Interviewer: The target is a glutamine amidotransferase from Salinarimonas.

Target sequence: MSEDLHRRIAVLLPDGFADWEVGMLAASAREQFGADIRYLTPTGEDVVSIGGLRARADGRFGEASEAAPDALVVCGSDAWVTGDLDIAPLLRAEYERGTVVAVICAATVQAARAGLFADRAHTSNGRAWLLDVVPGYAGADHYREGGEAVCDRRVVSAPGTAPATFAAETMALLYPGAPGLEETLAMLRAAR

Starting nanobody, numbered sequentially along its chain: QVQLVETGGGSVQAGDSLTLSCAASERVSDMNWLGWYRQVPGKEREPVAALLVLFGIRNYADSVEGRFTISRDNAKNTMYLRMSSLKPEDTAVYYCAALHLDSSGRAYVYWGQGTQVTVSS

Computed backbone of the complex, before any changes:
């Protein structure tokens, strides 16, 4: 008897997205498990990464919930800090629906603004940095140092320098106990 | 639909070697992952050996590390579990498994029906 391992992943890419941050996750899920990856941008138009890659959108942020994704993955960009982008309501709604919420680098600011770190282990680019950008955010006493991704109750957070553990923690939530998961995690950990 | 058929099980004595085969109805080179599990009556099925095909990454349960080897023969569409230095504790039904993407790109895990290995002390 076969098992269906189909997963839908919505990846949010603002302009200036950090190329290296979500690729290990998206490629591993797609290559090994056939995940359906949708790349969404704020307006549905092309965005340009830090590395100069032009990303064509599959849709806009406002459409993220339409396919009922299994994970909402938010790539880092300075746009989360310096711009007017606000996805806190989206993050909260998807978390309440049961979706895995994964935020990396500056995207952790949006999870802090959404209140998702209240009473929840998390991390970011730095404790002092996050407090400076989101003064008084709920959950600061649960901040974890260590330089790797942190997962607590379906919310994954990571510094921008930890794409491999960000991928590993998110994959573990998407494919619990699946044949092939442990070997995929070994591949990711070899990348550091 | 992938069909997997195990052969090569049997009764042996402690210290003996045995090789299990798993014939596949699709090319094993097209599988994303290949593995062997085992189950002792009254216990849960446990992983034994696995191969992430594209990268050649192998993983083994601690209890079999250094004694068991997963391999494949692409020309015969067959994967193998070579078991050496067998112990009575290795007595179980052994299942092969494969992860494969169908023509629509959806990933499925397929299982064989199992083969008995019995190791007498």
């Amino acid at each position: 008897m076969s098992e269906d391992l189909h997963r839908r992943i919505a990846v949010l890419l603002p302009d200036g997205f950090a190329d290296w941050e979500v690729g290990m996750l998206a490629a591993s899920a797609r290559e090994q498990f056939g995940a359906d990856i949708r790349y969404l941008t704020p307006t549905g138009e092309d965005v340009v990464s830090i590395g100069g890659l032009r990303a064509r959108a599959d849709g806009r942020f406002g459409e993220a919930s339409e396919a009922a994704p299994d994970a909402l993955v938010v790539c880092g960009s300075d746009a989360w800090v310096t711009g007017d982008l606000d996805i806190a309501p989206l993050l909260r709604a998807e978390y309440e629906r049961g979706t895995v919420v994964a935020v990396i680098c500056a995207a952790t600011v949006q999870a802090a603004r959404a209140g998702l770190f209240a009473d929840r282990a998390h991390t970011s680019n730095g404790r002092a940095w996050l407090l400076d950008v989101v003064p008084g955010y709920a959950g600061a006493d649960h901040y974890r140092e260590g330089g790797e991704a942190v997962c607590d109750r379906r919310v994954v957070s990571a510094p921008g320098t930890a794409p491999a553990t960000f991928a590993a923690e998110t994959m573990a939530l998407l494919y619990p106990g699946a044949p092939g998961l442990e070997e995929t995690l070994a591949m990711l950990r070899a990348a550091r | 639909q992938v069909q997997l058929v195990e052969t090569g099980g049997g009764s042996v004595q402690a210290g003996d070697s045995l090789t299990l085969s798993c014939a596949a109805s699709e090319r094993v080179s097209d599988m994303n992952w290949l593995g062997w599990y085992r189950q002792v009556p009254g216990k849960e099925r446990e992983p034994v050996a696995a191969l992430l095909v594209l990268f050649g990454i192998r993983n083994y349960a601690d209890s079999v590390e250094g004694r068991f080897t997963i391999s494949r023969d692409n020309a015969k569409n067959t994967m193998y579990l070579r078991m050496s230095s067998l112990k009575p504790e290795d007595t179980a039904v052994y299942y092969c498994a494969a992860l494969h993407l169908d023509s629509s790109g959806r990933a499925y895990v397929y299982w064989g029906q199992g083969t008995q290995v019995t190791v007498s002390s």

Designer: None of these binders has been made or tested; all structures and outcomes are computed.

Interviewer: With R106→M in the binder's CDR3, would you expect a stronger or weaker binder?

Designer: Weaker, by prediction, so the starting design remains the current lead. R106 forms a salt bridge with target D4 and rests against target H6. Methionine cannot supply that charge, which may matter, but the mutant has no reliable modelled placement.

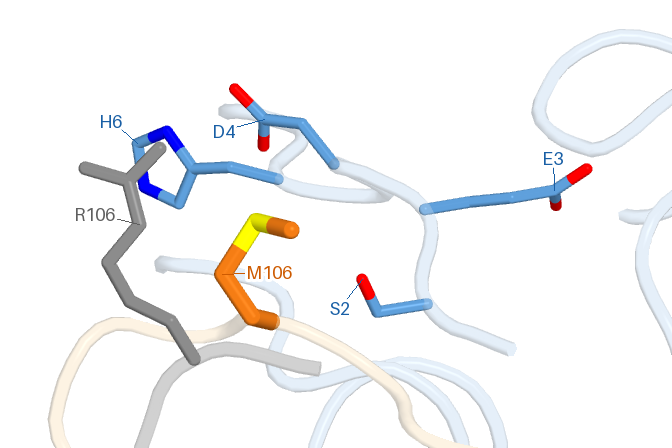
R106→M is shown near target S2, E3, D4 and H6, with the old side chain gray, the new one orange and target residues blue. Throughout, dashed lines are the polar contacts of just the one model drawn; the description keeps to bonds found in a majority of the models.

Interviewer: Does a mutant with N59→Q in CDR2, plus L101→I and Y110→K in CDR3, bind more tightly?

Designer: No, predicted binding is weaker, and all three are dropped. In the current lead, N59 hydrogen-bonds to target E183, L101 grazes target E31, F33 and G34, and Y110 lies against target S2. The mutant's placement is too uncertain to read new contacts, and no single swap can be blamed.

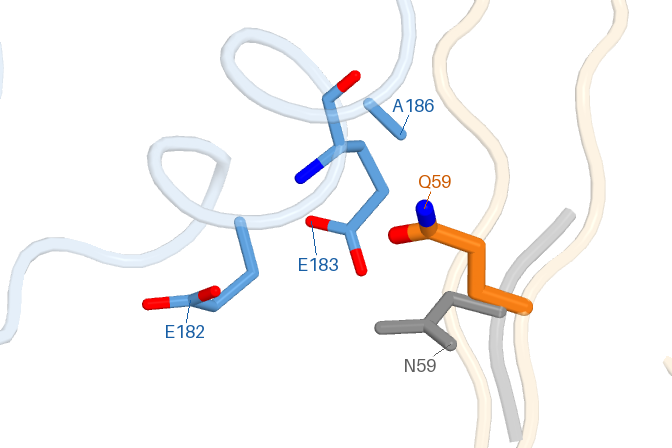
N59→Q is shown near target E182, E183 and A186, with the mutant laid onto the earlier design's pose.

Interviewer: Could A50→G in CDR2 boost affinity?

Designer: Yes, the predicted boost is large, and this becomes the current lead. Alanine presses against target E183, whereas glycine hardly meets it. Binder N59 loses its hydrogen bond to E183, but framework residues Y37 and W111 now reach target P179, and binder L101 settles against target G34. Removing the methyl group may let the surfaces fit more closely.

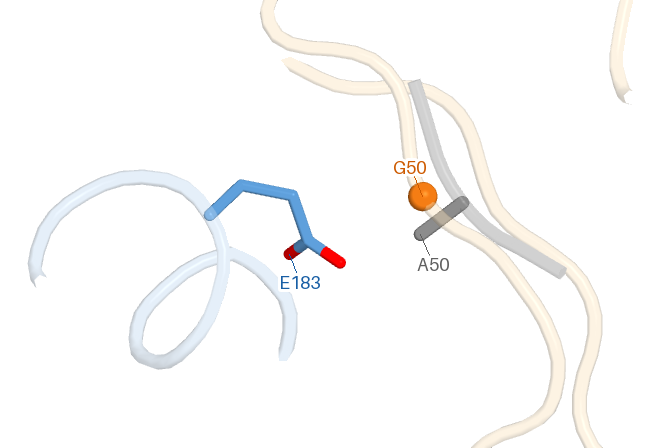
A50→G is shown with target E183.

Interviewer: Is L54→R, also in CDR2, predicted to strengthen or weaken binding?

Designer: It is predicted to strengthen it, and the swap is kept. Leucine only leans on target E31, while arginine keeps that contact and adds a salt bridge. Binder L52 also gains contact with target M187. A long polar side chain may suit this spot better than leucine, though charge need not be the reason.

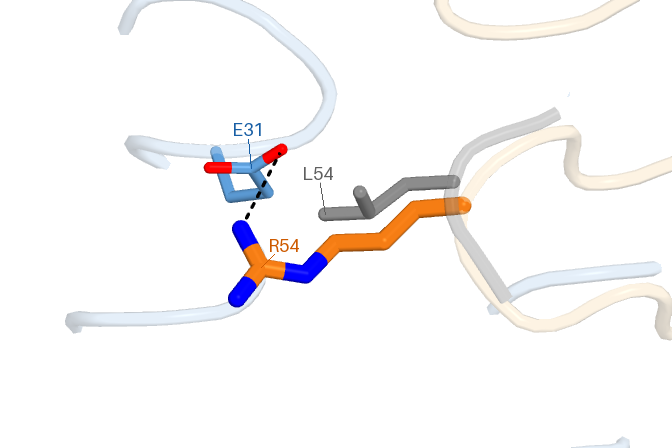
L54→R is shown with target E31.

Interviewer: Does combining V28→I in CDR1, R58→T in CDR2 and V109→Y in CDR3 compromise binding?

Designer: No, it's a predicted improvement, and all three carry forward. Positions 28 and 58 have no lasting target contact before or after. V109 touches target P179 and pairs backbones with target E3. Tyrosine instead bonds through its backbone to target S2, lies against target L5 and P179, and hydrogen-bonds to the P179 backbone. Binder G50 loses a backbone hydrogen bond to target E183. Tyrosine is a plausible contributor, but this mutant doesn't isolate it.

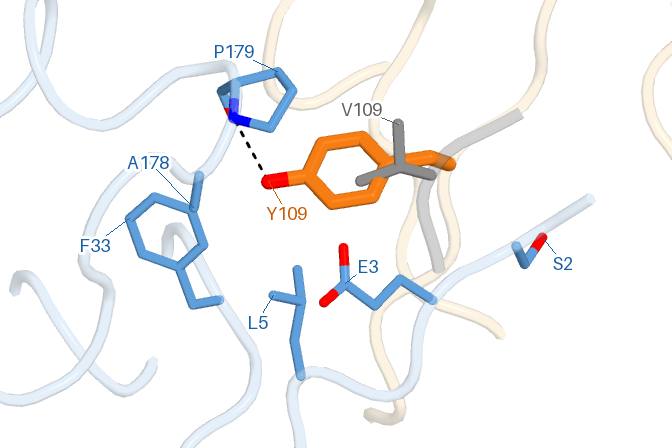
V109→Y is shown with target S2, E3, L5, F33, A178 and P179.

Interviewer: Does the reversal Y109→V, on its own, favour or disfavour binding?

Designer: It disfavours predicted binding, so tyrosine stays. Valine still touches target L5 and P179, and both its backbone pairing with target E3 and binder G50's bond to target E183 return. The bonds to target S2 and P179 disappear. Tyrosine therefore helps in its own right, probably because it offers both a broad ring and a hydroxyl.

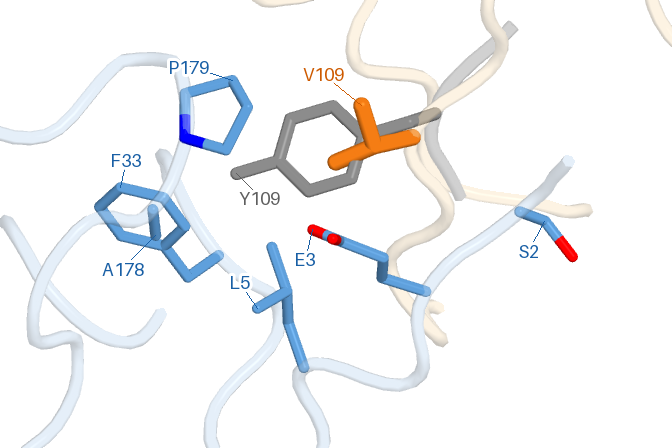
Y109→V is shown with target S2, E3, L5, F33, A178 and P179.

Interviewer: Would D30→S in CDR1 make a stronger or weaker binder?

Designer: Neither; predicted binding is comparable, and the current lead stands. Neither aspartate nor serine holds a contact with the target, which probably explains why removing the charge matters little.

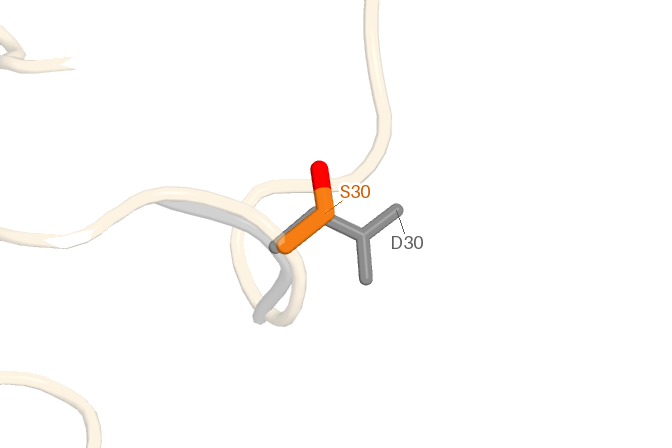
D30→S is shown, with no target residue near enough to draw.

Interviewer: Does R54→E together with Y110→I bind more tightly than the current lead?

Designer: No, computed binding is essentially unchanged, and neither swap is kept. The salt bridge to target E31 gives way to neighbouring negative charges, and isoleucine loses tyrosine's faint contact with target S2. Binder N32 gains a hydrogen bond to the backbone of target Q32, while binder L101 leaves target G34. The contacts don't explain why the charge reversal is tolerated, but the salt bridge appears dispensable in this combination.

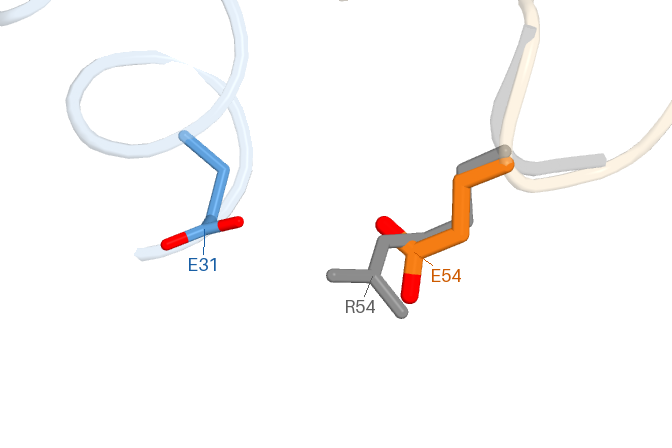
R54→E is shown with target E31.

Interviewer: Could L101→I alone boost affinity?

Designer: No, it is predicted to reduce binding sharply, so leucine stays. Leucine sits against target G34, and isoleucine touches both G34 and target F33. Those contacts don't account for the loss. Perhaps branching nearer the backbone disturbs the shape of CDR3.

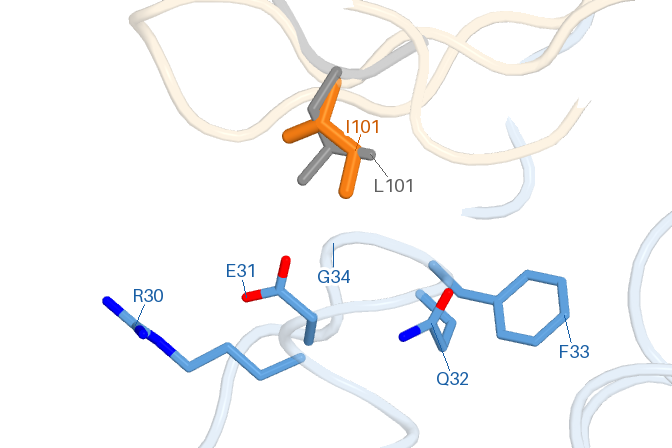
L101→I is shown with target R30, E31, Q32, F33 and G34.

Interviewer: Are N32→K in CDR1 and I57→V in CDR2 together predicted to strengthen or weaken binding?

Designer: They are predicted to strengthen it, and both join the current lead. Asparagine hydrogen-bonds to the backbone of target E31. Lysine instead forms a salt bridge with that glutamate and bonds through its own backbone to target Q32. Valine, like isoleucine, rests on target M187. The new charge pair may help, but the two swaps' effects can't be separated.

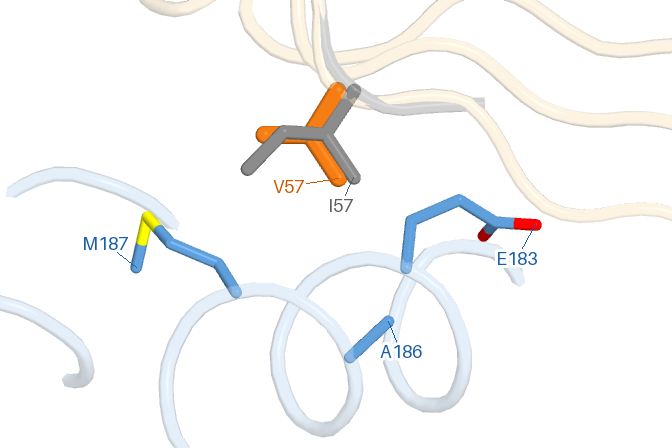
I57→V is shown with target E183, A186 and M187.

Interviewer: Does G50→A compromise binding relative to the current lead?

Designer: Yes, the predicted loss is large, and glycine stays. The restored methyl presses on target E183 again. Binder N59 regains its hydrogen bond to E183 and binder R106 touches target H6, but framework W111 loses target P179. This supports the inference that room at position 50 matters more than the N59 bond.

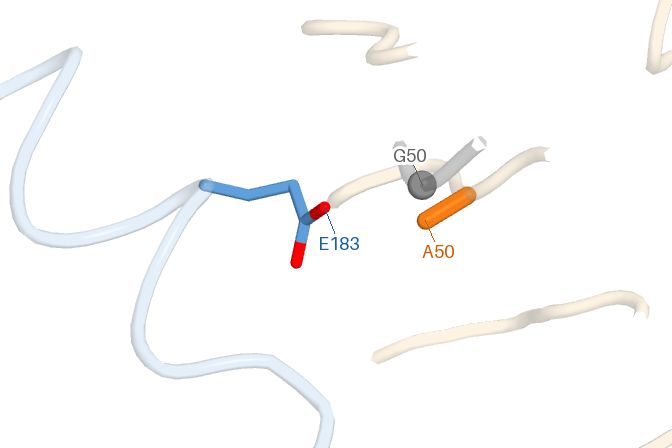
G50→A is shown with target E183.

Interviewer: Does Y110→F favour or disfavour binding?

Designer: It does neither in the prediction, so the current lead keeps tyrosine. Y110 only brushes target M1, and phenylalanine makes no persistent contact. The hydroxyl seems to contribute little.

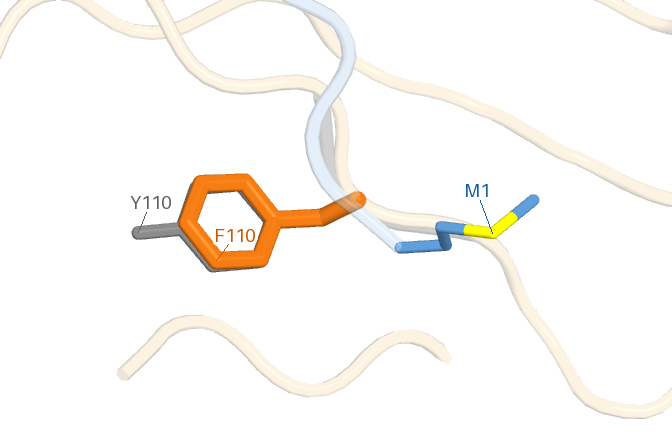
Y110→F is shown with target M1.

Interviewer: With L52→S in CDR2, would you call the result stronger or weaker?

Designer: Weaker, as modelled, so leucine is retained. It nestles against target E183 and M187, whereas serine merely skims target Q32 and E183. Binder K32 gains packing against Q32, and binder R106 against target H6. These apparently cannot replace a nonpolar side chain long enough to reach the methionine.

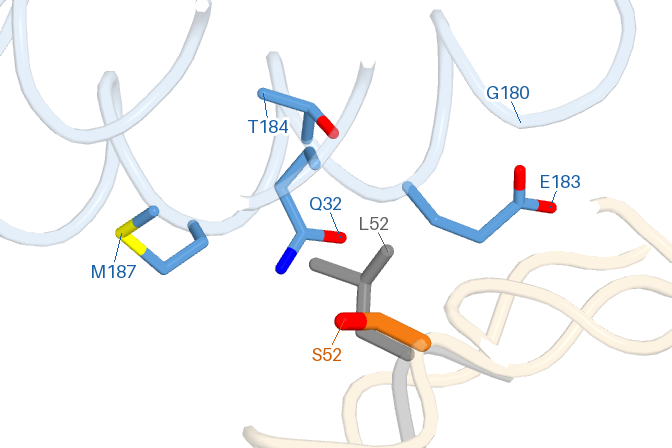
L52→S is shown with target Q32, G180, E183, T184 and M187.

Interviewer: Does the CDR2 mutant F55→L bind more tightly?

Designer: No, predicted binding is essentially unchanged, and phenylalanine stays. Both side chains lie against target M187, suggesting that nonpolar contact is enough here, with or without an aromatic ring.

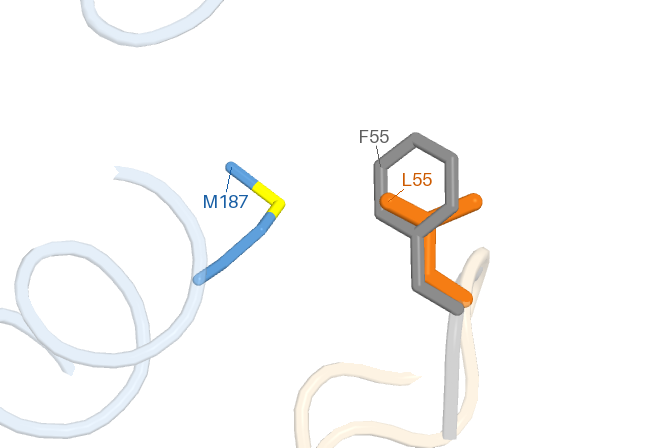
F55→L is shown with target M187.

Interviewer: Could R54→S, V57→I and Y109→V together boost affinity?

Designer: No, they are expected to reduce it, and none is adopted. Serine loses the salt bridge and scarcely reaches target E31, while isoleucine keeps the contact with target M187. Valine still touches target P179 but loses the bond to its backbone and the contact with target L5. Binder R106 gains contact with target H6. The result agrees with the earlier Y109→V loss, though each swap's share is unknown.

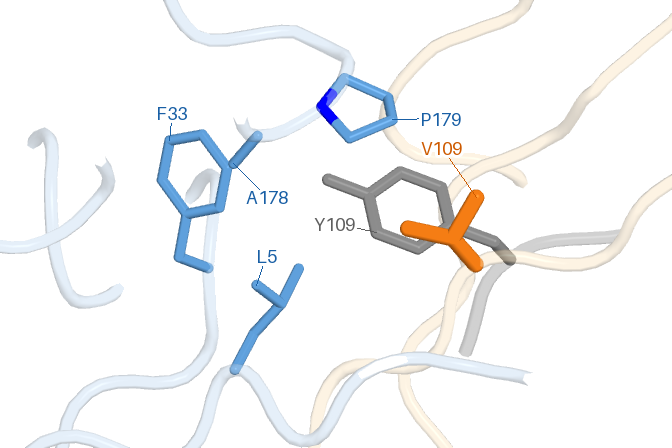
Y109→V is shown with target L5, F33, A178 and P179.

Interviewer: Which design comes out best overall?

Designer: The one carrying V28→I, N32→K, A50→G, L54→R, I57→V, R58→T and V109→Y. It is predicted to bind far better than the start, with a confidently modelled interface.

Final sequence: QVQLVETGGGSVQAGDSLTLSCAASERISDMKWLGWYRQVPGKEREPVAGLLVRFGVTNYADSVEGRFTISRDNAKNTMYLRMSSLKPEDTAVYYCAALHLDSSGRAYYYWGQGTQVTVSS

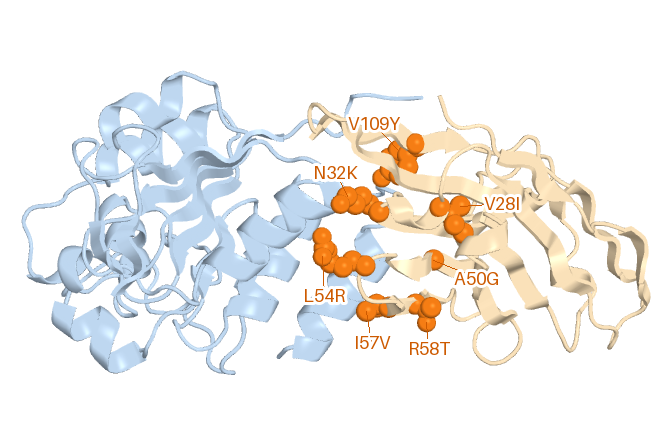
The final complex is shown with the target pale blue, the binder pale orange and side chains that differ from the start as orange spheres.

Interviewer: What does this target want from a binder?

Designer: The predictions most clearly favour glycine at binder position 50, beside target E183, and leucine at 101, against target G34. They also favour tyrosine at 109, spanning target L5 and P179. Binder W33, Y37 and W111 add aromatic contacts around that proline, and binder L99 and A107 meet target F33, though none of these five is varied.

Around target M187, the favoured design places nonpolar side chains at binder positions 52, 55 and 57. Near target E31 it has lysine at 32 and arginine at 54, although a need for positive charge is unproven. Binder positions 30 and 110 appear more tolerant.

The predictions argue most against alanine at 50 and isoleucine at 101, and also against serine at 52, methionine at 106 and valine at 109. Even a conservative swap that adds a contact can weaken predicted binding here.